Point mutations in a nanobody against a DUF302 protein

The target is a DUF302 domain-containing protein from Bacillota: MQAIYQVTTPKSFNDTIAAVQASTQANGFRVLHIHDVQATLAEKNFQREPLNIIEVCNAKYAHTALMIDVTVSLLMPCRINVYREGEKTVISTVKPTALVTMFSNNELKDFAENVEEVLLKIIDQSV

The starting nanobody, numbered sequentially along the chain, is: EVQLVESGGGLVQAGGSLRLSCVASGITISKRVMAWYRQPPGNERDWVATIGDDDAFYADSVKGRFTVSRDNAKNTLYLQMNSLEPEDTATYYCWDHDEDIWGQGTLVTVSS

Predicted structure:
């Protein structure tokens, strides 16, 4: 079982970020926060290729998850990461179904499958 | 200091057009992720459009009517708004991804 879902795109880093933001919102999720890791590290004189960690959330899904088990908050919000790797841009996430295996709860499993379907769609549409 | 300053808002009749400008200082806007958001009265700030290096993306509610662009020589991001509807009434904000900063906003009121 692969816990990580990842795709590559020929788009530039910035066009990929723009595509992920648009696809997130087109699929009923909101972008809560974007962590610009390259910029944050550069402030401390560390260098790396561009990397953004994009926090995404859907309020209805979040409410449902918390109603099932409030400890699921440890896995929230969902994150879509975008980074440069050589001449290509990578979009990746940890699958919700992989994350919930830490909880022995069939209700969480079924819920995670629903969230994962949308999350992977967001990523696929950003290529 | 990095600043974004929006302008071009105003009162327009439904079906009309406006072009919003966002003038940047302290950064060069070429090859940056930038966006327009809007906040209707009494509501949350909604995404309108985003521009990356070469590609632009739009919310479904504005697709085909609005166009985001930039003029690197003037260091200015634009939002061309055509076929305006009363539902487009909002304060429009310019946003820069890298600096995570917002402008002060410019009010657009669309009358029926």
């Amino acid at each position: 079982m692969q816990a990580i879902y990842q795709v590559t795109t020929p788009k530039s880093f910035n066009d990929t970020i723009a595509a992920v933001q648009a696809s997130t919102q087109a699929n009923g999720f909101r972008v809560l926060h974007i962590h610009d890791v390259q910029a944050t590290l550069a402030e401390k004189n560390f260098q790396r290729e561009p990397l953004n960690i994009i926090e995404v959330c859907n309020a209805k899904y979040a409410h449902t998850a918390l109603m099932i088990d409030v400890t699921v908050s440890l896995l929230m919000p969902c994150r879509i990461n975008v980074y440069r790797e050589g001449e290509k841009t990578v979009i990746s996430t940890v699958k919700p179904t992989a994350l919930v295996t830490m909880f022995s709860n069939n209700e969480l499993k079924d819920f995670a499958e629903n969230v994962e379907e949308v999350l992977l769609k967001i990523i696929d549409q950003s290529v | 200091e990095v600043q974004l300053v929006e302008s071009g808002g105003g009162l327009v009749q439904a079906g009309g057009s406006l072009r919003l400008s966002c003038v940047a200082s302290g950064i060069t806007i070429s090859k940056r992720v930038m966006a327009w958001y809007r906040q209707p009265p009494g509501n949350e700030r909604d995404w309108v459009a985003t521009i990356g290096d070469d590609d632009a993306f739009y919310a479904d509610s504005v697709k085909g009517r609005f166009t985001v662009s930039r003029d690197n020589a003037k260091n200015t991001l634009y939002l061309q708004m055509n076929s305006l509807e009363p539902e487009d009434t909002a304060t429009y904000y310019c946003w820069d991804h890298d600096e995570d900063i917002w402008g002060q906003g410019t009010l657009v009121t669309v009358s029926s």

All structures and binding outcomes here are computed, and none has been checked by experiment.

The first mutant changes phenylalanine 57 to glutamine in the nanobody's CDR2, and it is predicted to bind worse. Phe57 lies across the target's helical Ala18, Ala19 and Ala22. Glutamine keeps only Ala19 and hydrogen bonds to the backbone of target Gln125 as the nanobody changes pose. A flat hydrophobic ring probably suits these alanines better than a polar amide.

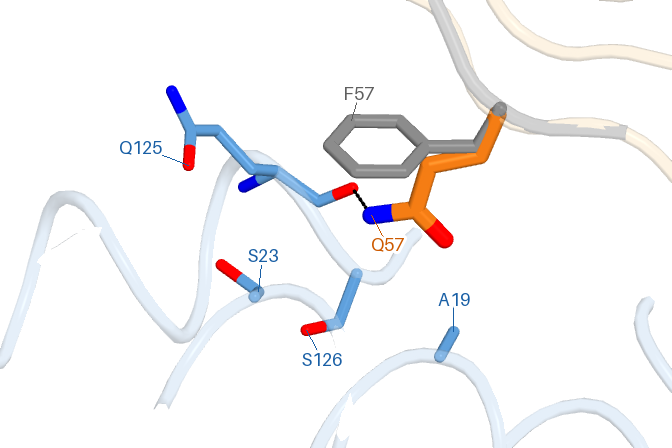
Phenylalanine 57 (old, gray) to glutamine (new, orange), with target Ala19, Ser23, Gln125 and Ser126 in blue and the parent laid onto the new pose. Each close-up shows one of several predicted models, with close polar atoms joined by dashes; the text counts only contacts that most of the models share.

Changing aspartate 53 to glutamate and aspartate 54 to glycine, both in CDR2, gives about as good a binder as the parent by the model's reckoning. Glu53 keeps the hydrogen bond to target Ser12 but loses Asn14. Both positions still bond to target Asp15 through the backbone, which may be why the side chain at 54 seems dispensable.

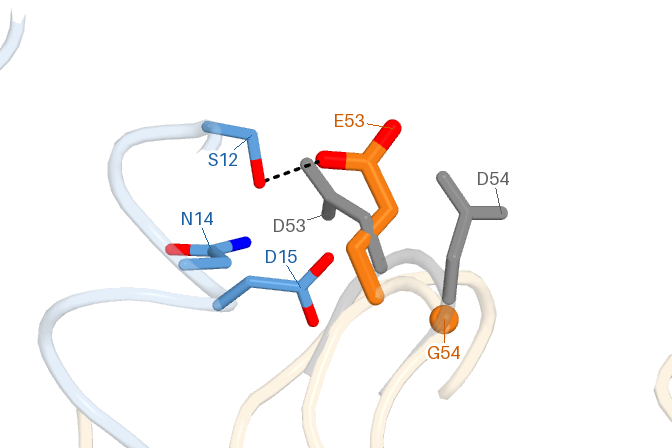
Aspartate 53 to glutamate and aspartate 54 to glycine, with target Ser12, Asn14 and Asp15.

The mutant with glycine 52 to lysine in CDR2 and histidine 97 to asparagine in CDR3 is predicted to be much the weaker binder, with no reliable pose. In the parent, Gly52 skims target Asn14, Asp15 and Ala18, so lysine may not fit. His97 rests on target Ile17 and Ile34 and hydrogen bonds to target Asn52. Either mutation could be responsible.

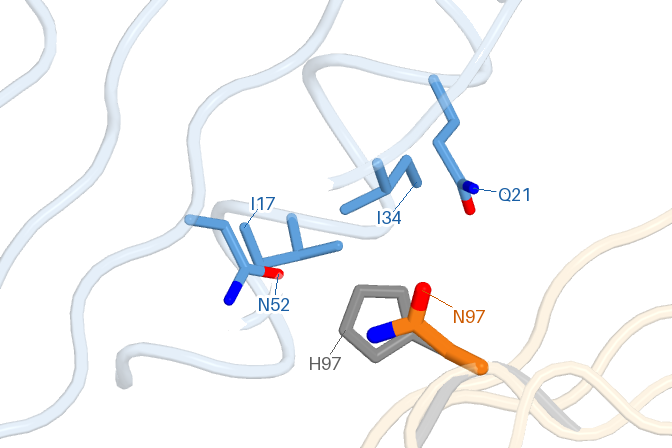
Histidine 97 to asparagine, laid onto the parent's pose, with target Ile17, Gln21, Ile34 and Asn52.

Pairing aspartate 53 to glutamate with aspartate 98 to glutamate in CDR3 has a favorable predicted effect, and this mutant becomes the parent. Glu53 holds target Ser12 and Asp15, giving up Asn14. The old aspartates sat near like charges, target Asp15 and Asp36 respectively, and neither glutamate does in this structure. Nanobody Trp95 also gains contact with target Ile34. Reduced repulsion may help, though the credit belongs to the pair.

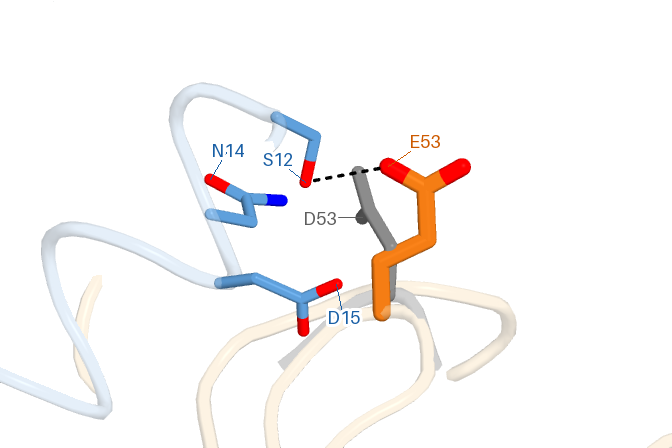
Aspartate 53 to glutamate, with target Ser12, Asn14 and Asp15.

With aspartate 55 to glutamate and alanine 56 to threonine in CDR2, the modelled interface binds better, and both mutations carry forward. Like the aspartate, Glu55 forms a salt bridge with target Lys11 and lies against Asp15, bonding to it through the backbone. Position 56 makes no lasting target contact either way, so the contacts don't explain the gain.

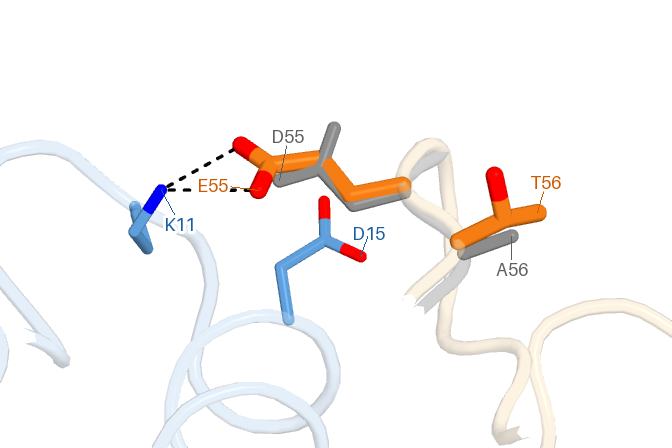
Aspartate 55 to glutamate and alanine 56 to threonine, with target Lys11 and Asp15.

Valine 33 to isoleucine in CDR1, plus tryptophan 95 to tyrosine in CDR3, makes a far weaker predicted binder than the parent. Ile33 keeps target Asn14 and Ile17 but loses Ala18, while Tyr95 loses the tryptophan's packing against target Gln21 and Ile34. The nanobody's Tyr37 also drops its hydrogen bond to target Gln25, and its His97 leaves Ile17. Together the swaps seem to loosen a closely fitted surface.

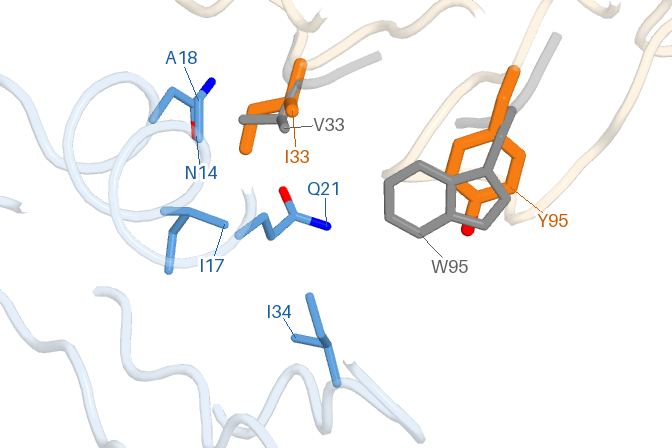
Valine 33 to isoleucine and tryptophan 95 to tyrosine, with target Asn14, Ile17, Ala18, Gln21 and Ile34.

Next come glutamate 53 to tyrosine and tryptophan 95 to serine, and this mutant is expected to be much weaker than its parent. Tyr53 retains the backbone bond to target Asp15 but not the hydrogen bond to Ser12. Serine is presumably too short to reach target Gln21 and Ile34 as Trp95 does. Both losses could contribute.

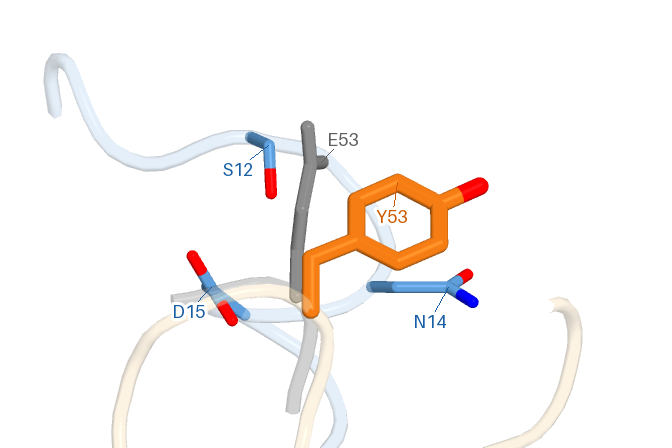
Glutamate 53 to tyrosine, with target Ser12, Asn14 and Asp15.

The computed effect of arginine 32 to glutamine in CDR1 with glutamate 53 to glutamine is strongly unfavorable. Arg32 only grazes target Asn14, and Gln32 has no stable contact. Gln53 leaves target Ser12 and Asp15 and brushes Gln125 in a different pose. Glutamine is about the size of glutamate, so the missing charge may matter.

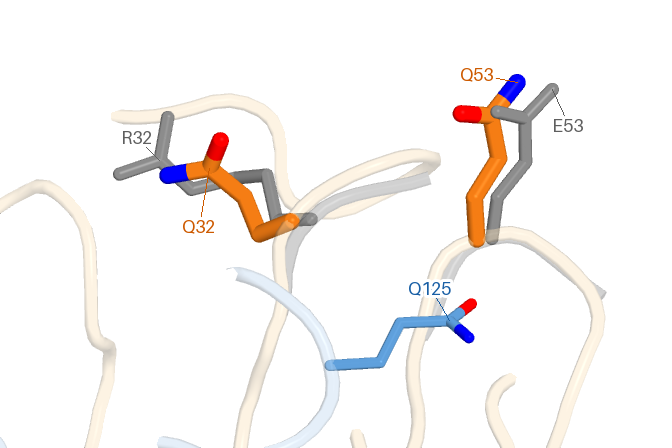
Arginine 32 and glutamate 53 to glutamine, with target Gln125 and the parent laid onto the new pose.

With glutamate 55 to asparagine alone, the interface is predicted to bind far worse. The salt bridge to target Lys11 and the contacts with Asp15 disappear, and the nanobody repositions, leaving Asn55 loosely near target Ala26, Asn27, Lys121 and Gln125. Asparagine offers neither a negative charge nor much hydrophobic surface, which may leave it little hold beside the lysine.

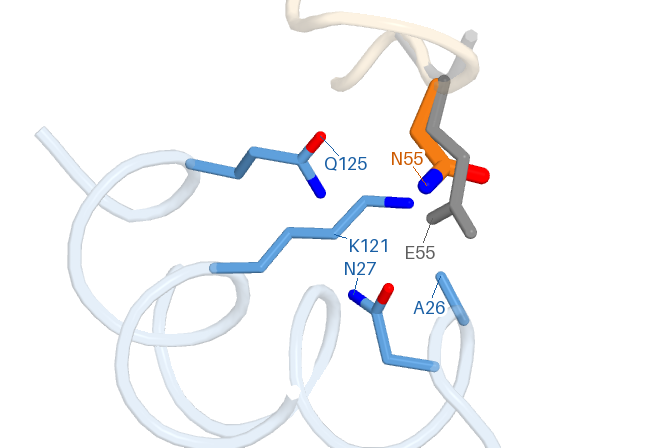
Glutamate 55 to asparagine, with target Ala26, Asn27, Lys121 and Gln125 and the parent laid onto the new pose.

The model rates arginine 32 to leucine with glutamate 53 to glutamine as a much weaker binder than the parent. Leu32 loses the light touch on target Asn14, and Gln53 trades Ser12 and Asp15 for a backbone hydrogen bond to target Gln125. The shared glutamine is a suspect, but both mutants carrying it also remove Arg32.

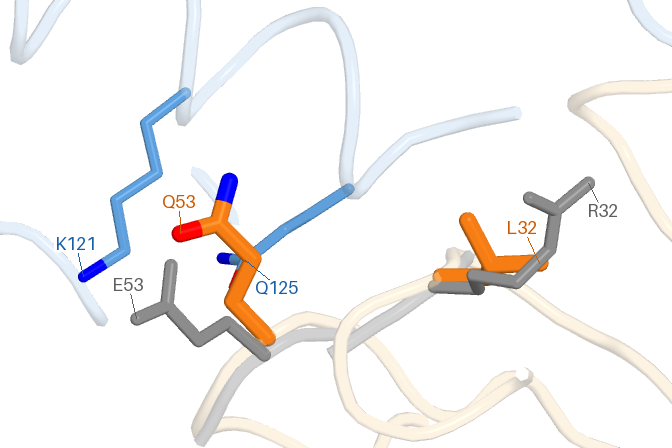
Arginine 32 to leucine and glutamate 53 to glutamine, with target Lys121 and Gln125 and the parent laid onto the new pose.

Histidine 97 to tyrosine gives a stronger predicted binder, which takes over as the parent. Tyrosine keeps the packing against target Ile17 and Ile34 and the hydrogen bond to target Asn52, while nanobody Trp95 loses Ile34. The larger ring may cover the isoleucines better, but it gains no new partner to account for the improvement.

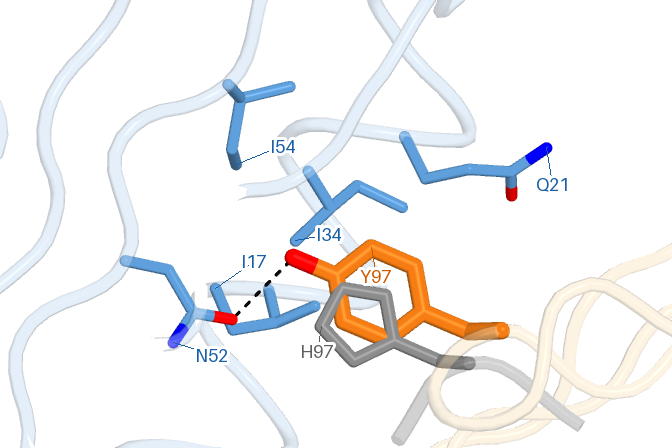
Histidine 97 to tyrosine, with target Ile17, Gln21, Ile34, Asn52 and Ile54.

Isoleucine 51 to glutamate in CDR2 with tyrosine 97 to aspartate has a large unfavorable effect on predicted binding. Position 51 loses its slight contact with target Ala18, and Asp97 keeps only target Ile34. Nanobody Trp95 regains Ile34, but Val33, Tyr37 and Trp47 lose packing on target Ala18, Gln25 and Ala26 respectively. Burying a charge at either mutated position could be costly.

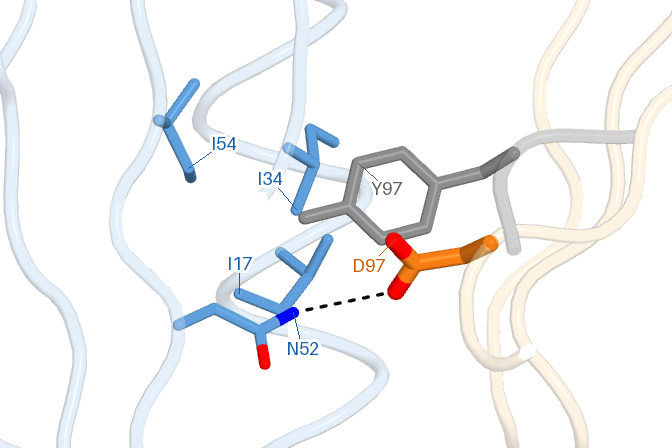
Tyrosine 97 to aspartate, with target Ile17, Ile34, Asn52 and Ile54.

For aspartate 54 to arginine with phenylalanine 57 to glycine, modelled binding is far worse, and no dependable pose emerges. Arginine might seem a good partner for target Asp15, but glycine removes the ring covering target Ala18, Ala19 and Ala22. That loss is the likelier cause, and it could mask any effect of the arginine.

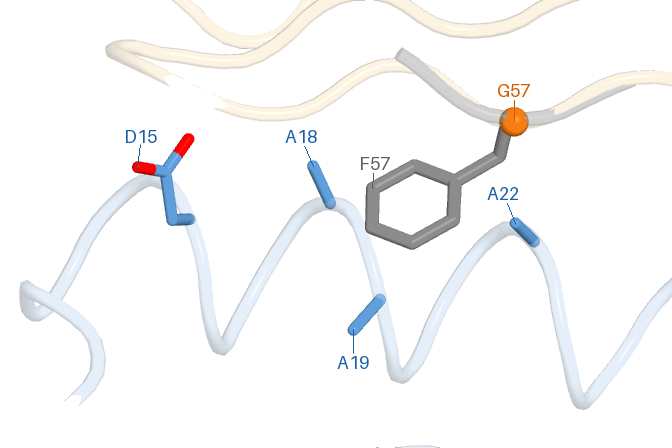
Phenylalanine 57 to glycine, laid onto the parent's pose, with target Asp15, Ala18, Ala19 and Ala22.

Phenylalanine 57 to leucine with tyrosine 97 to aspartate computes as a much weaker binder than the parent, again without a trustworthy pose. This removes the rings over both the target's alanine patch and its Ile17 and Ile34. Leucine is still hydrophobic, but with Asp97 present we can't tell whether it would do on its own.

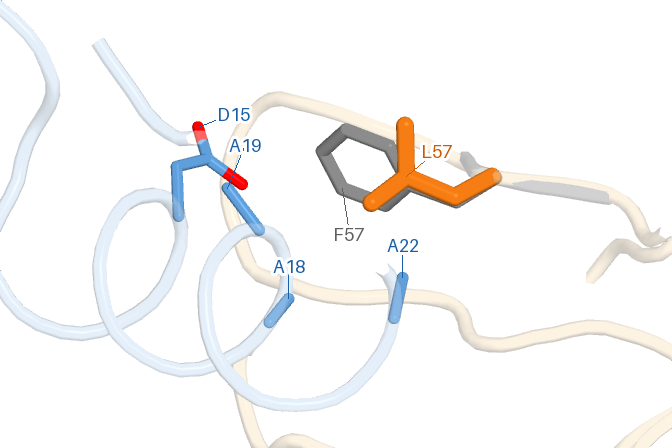
Phenylalanine 57 to leucine, laid onto the parent's pose, with target Asp15, Ala18, Ala19 and Ala22.

The mutant carrying aspartate 54 to threonine and glutamate 55 to leucine is predicted to be neither stronger nor weaker, so the parent stays. Leu55 loses the salt bridge but still lies against target Lys11 and Asp15. Thr54 adds a hydrogen bond to Asp15, and both backbone bonds survive. Removing negative charge near Asp15 plausibly offsets the loss, so the salt bridge is not essential in this combination.

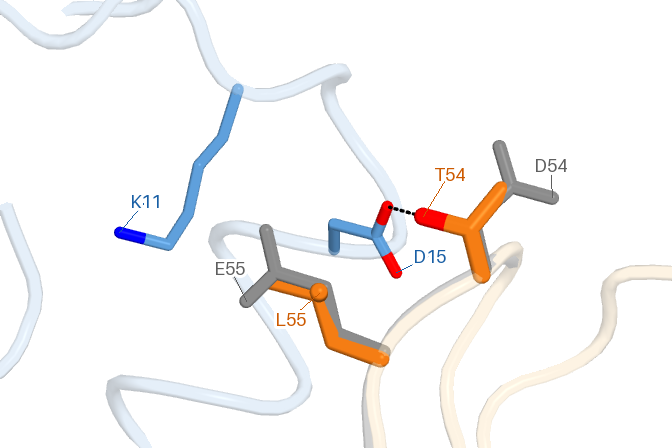
Aspartate 54 to threonine and glutamate 55 to leucine, with target Lys11 and Asp15.

The predicted effect of arginine 32 to leucine with threonine 50 to aspartate in CDR2 is strongly unfavorable, and the model finds no convincing pose. Thr50 sits against target Ala18 and hydrogen bonds to Gln21. Aspartate would put a charge in that close contact, although losing Arg32, at the edge by target Asn14, may also matter.

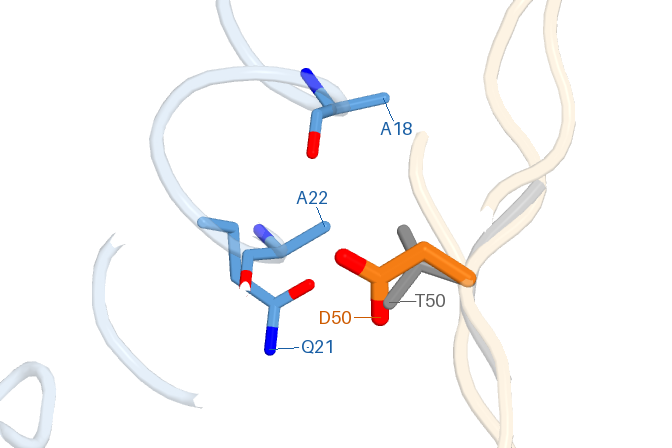
Threonine 50 to aspartate, laid onto the parent's pose, with target Ala18, Gln21 and Ala22.

With tyrosine 97 to alanine, the interface is predicted to bind about the same, and the parent is kept. Alanine loses target Ile17 and Asn52 and only brushes Ile34. Nanobody Thr50 gains packing on target Gln21, while Tyr37 loses it on Gln25. The contacts don't explain this tolerance, but it warns against crediting tyrosine's earlier gain simply to size.

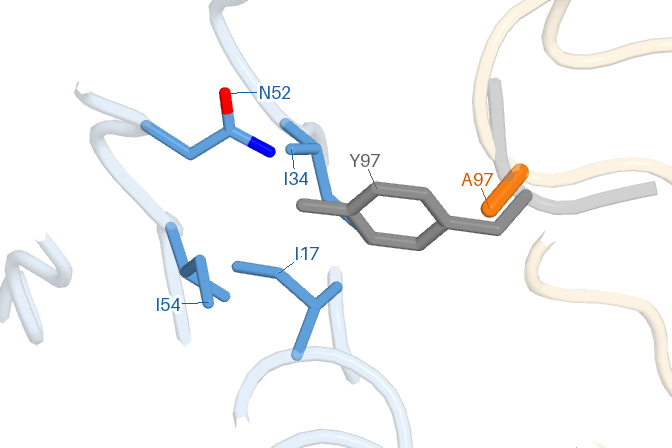
Tyrosine 97 to alanine, with target Ile17, Ile34, Asn52 and Ile54.

By the model's reckoning, valine 33 to alanine with glycine 52 to aspartate binds much more weakly than the parent, and its pose is uncertain. Alanine trims the side chain that meets target Asn14, Ile17 and Ala18, while aspartate adds bulk and a like charge beside target Asp15. Either could unseat the nanobody.

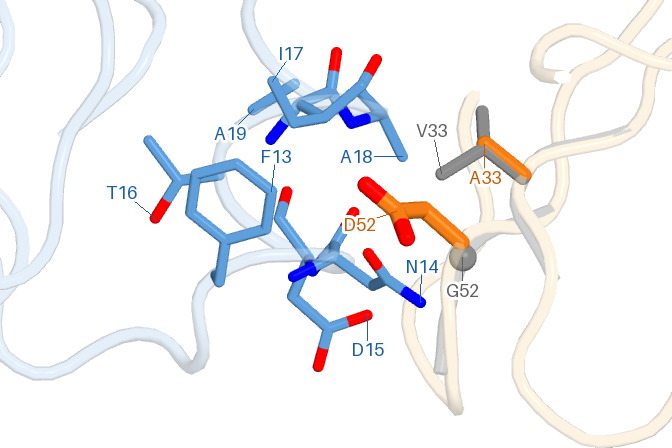
Valine 33 to alanine and glycine 52 to aspartate, laid onto the parent's pose, with the target's Phe13 through Ala19.

Valine 33 to tyrosine on its own gives a far weaker predicted binder, with no reliable pose. Valine fits against target Asn14, Ile17 and Ala18, where a large ring probably has no room. Since the mutants with isoleucine and alanine here also fared badly, albeit alongside other mutations, the site seems to need a close match in shape.

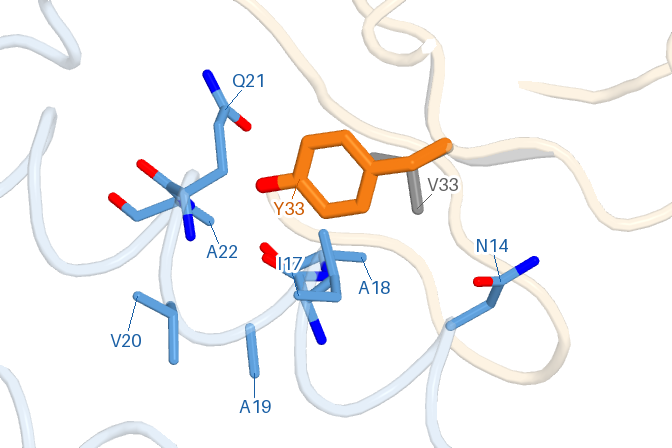
Valine 33 to tyrosine, laid onto the parent's pose, with the target's Asn14 through Ala22.

The best design overall carries aspartates 53, 55 and 98 to glutamate, alanine 56 to threonine and histidine 97 to tyrosine. It is predicted to bind far better than the start, with a confidently modelled interface.

Its sequence is: EVQLVESGGGLVQAGGSLRLSCVASGITISKRVMAWYRQPPGNERDWVATIGEDETFYADSVKGRFTVSRDNAKNTLYLQMNSLEPEDTATYYCWDYEEDIWGQGTLVTVSS

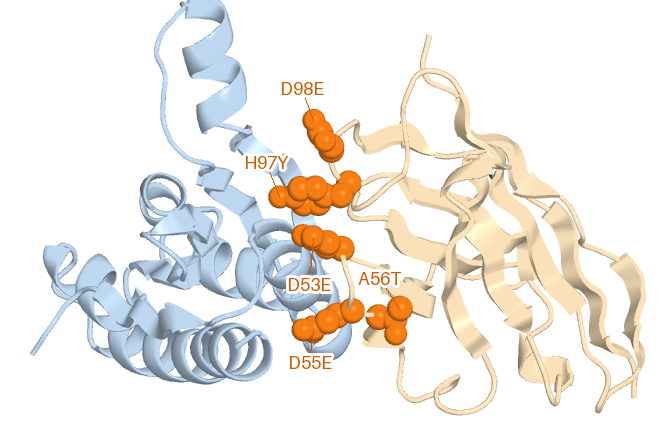
The final complex, with the target pale blue, the nanobody pale orange and the side chains that differ from the start as orange spheres.

For this target, the predictions favor a close, mostly hydrophobic fit along the helix from Asn14 to Ala26. On the nanobody, that means a compact valine at 33, an aromatic ring at 57 over the alanines, and Thr50 and Trp95 against target Gln21, though those last two were only changed in pairs. Framework Tyr37 and Trp47 extend the contact toward target Gln25 and Ala26 but were never mutated. At 97, beside the target's isoleucines, tyrosine is preferred to histidine, yet alanine does about as well.

At the target's Lys11, Ser12 and Asp15, the predictions favor keeping the backbone hydrogen bonds from nanobody positions 53 to 55. Position 53 does best with an acidic side chain reaching Ser12, and 55 with glutamate, or leucine when paired with Thr54. Position 54 is more forgiving. Glu98 belongs to a favorable pair, but in the final structure it sits near the like charge of target Asp36.

The predictions argue most directly against tyrosine at nanobody position 33, asparagine at 55 and glutamine at 57. On the weaker evidence of paired mutations, they also disfavor new charges at 50, 51, 52 or 97, a smaller side chain at 95, and replacing Arg32 or the acid at 53 with neutral residues.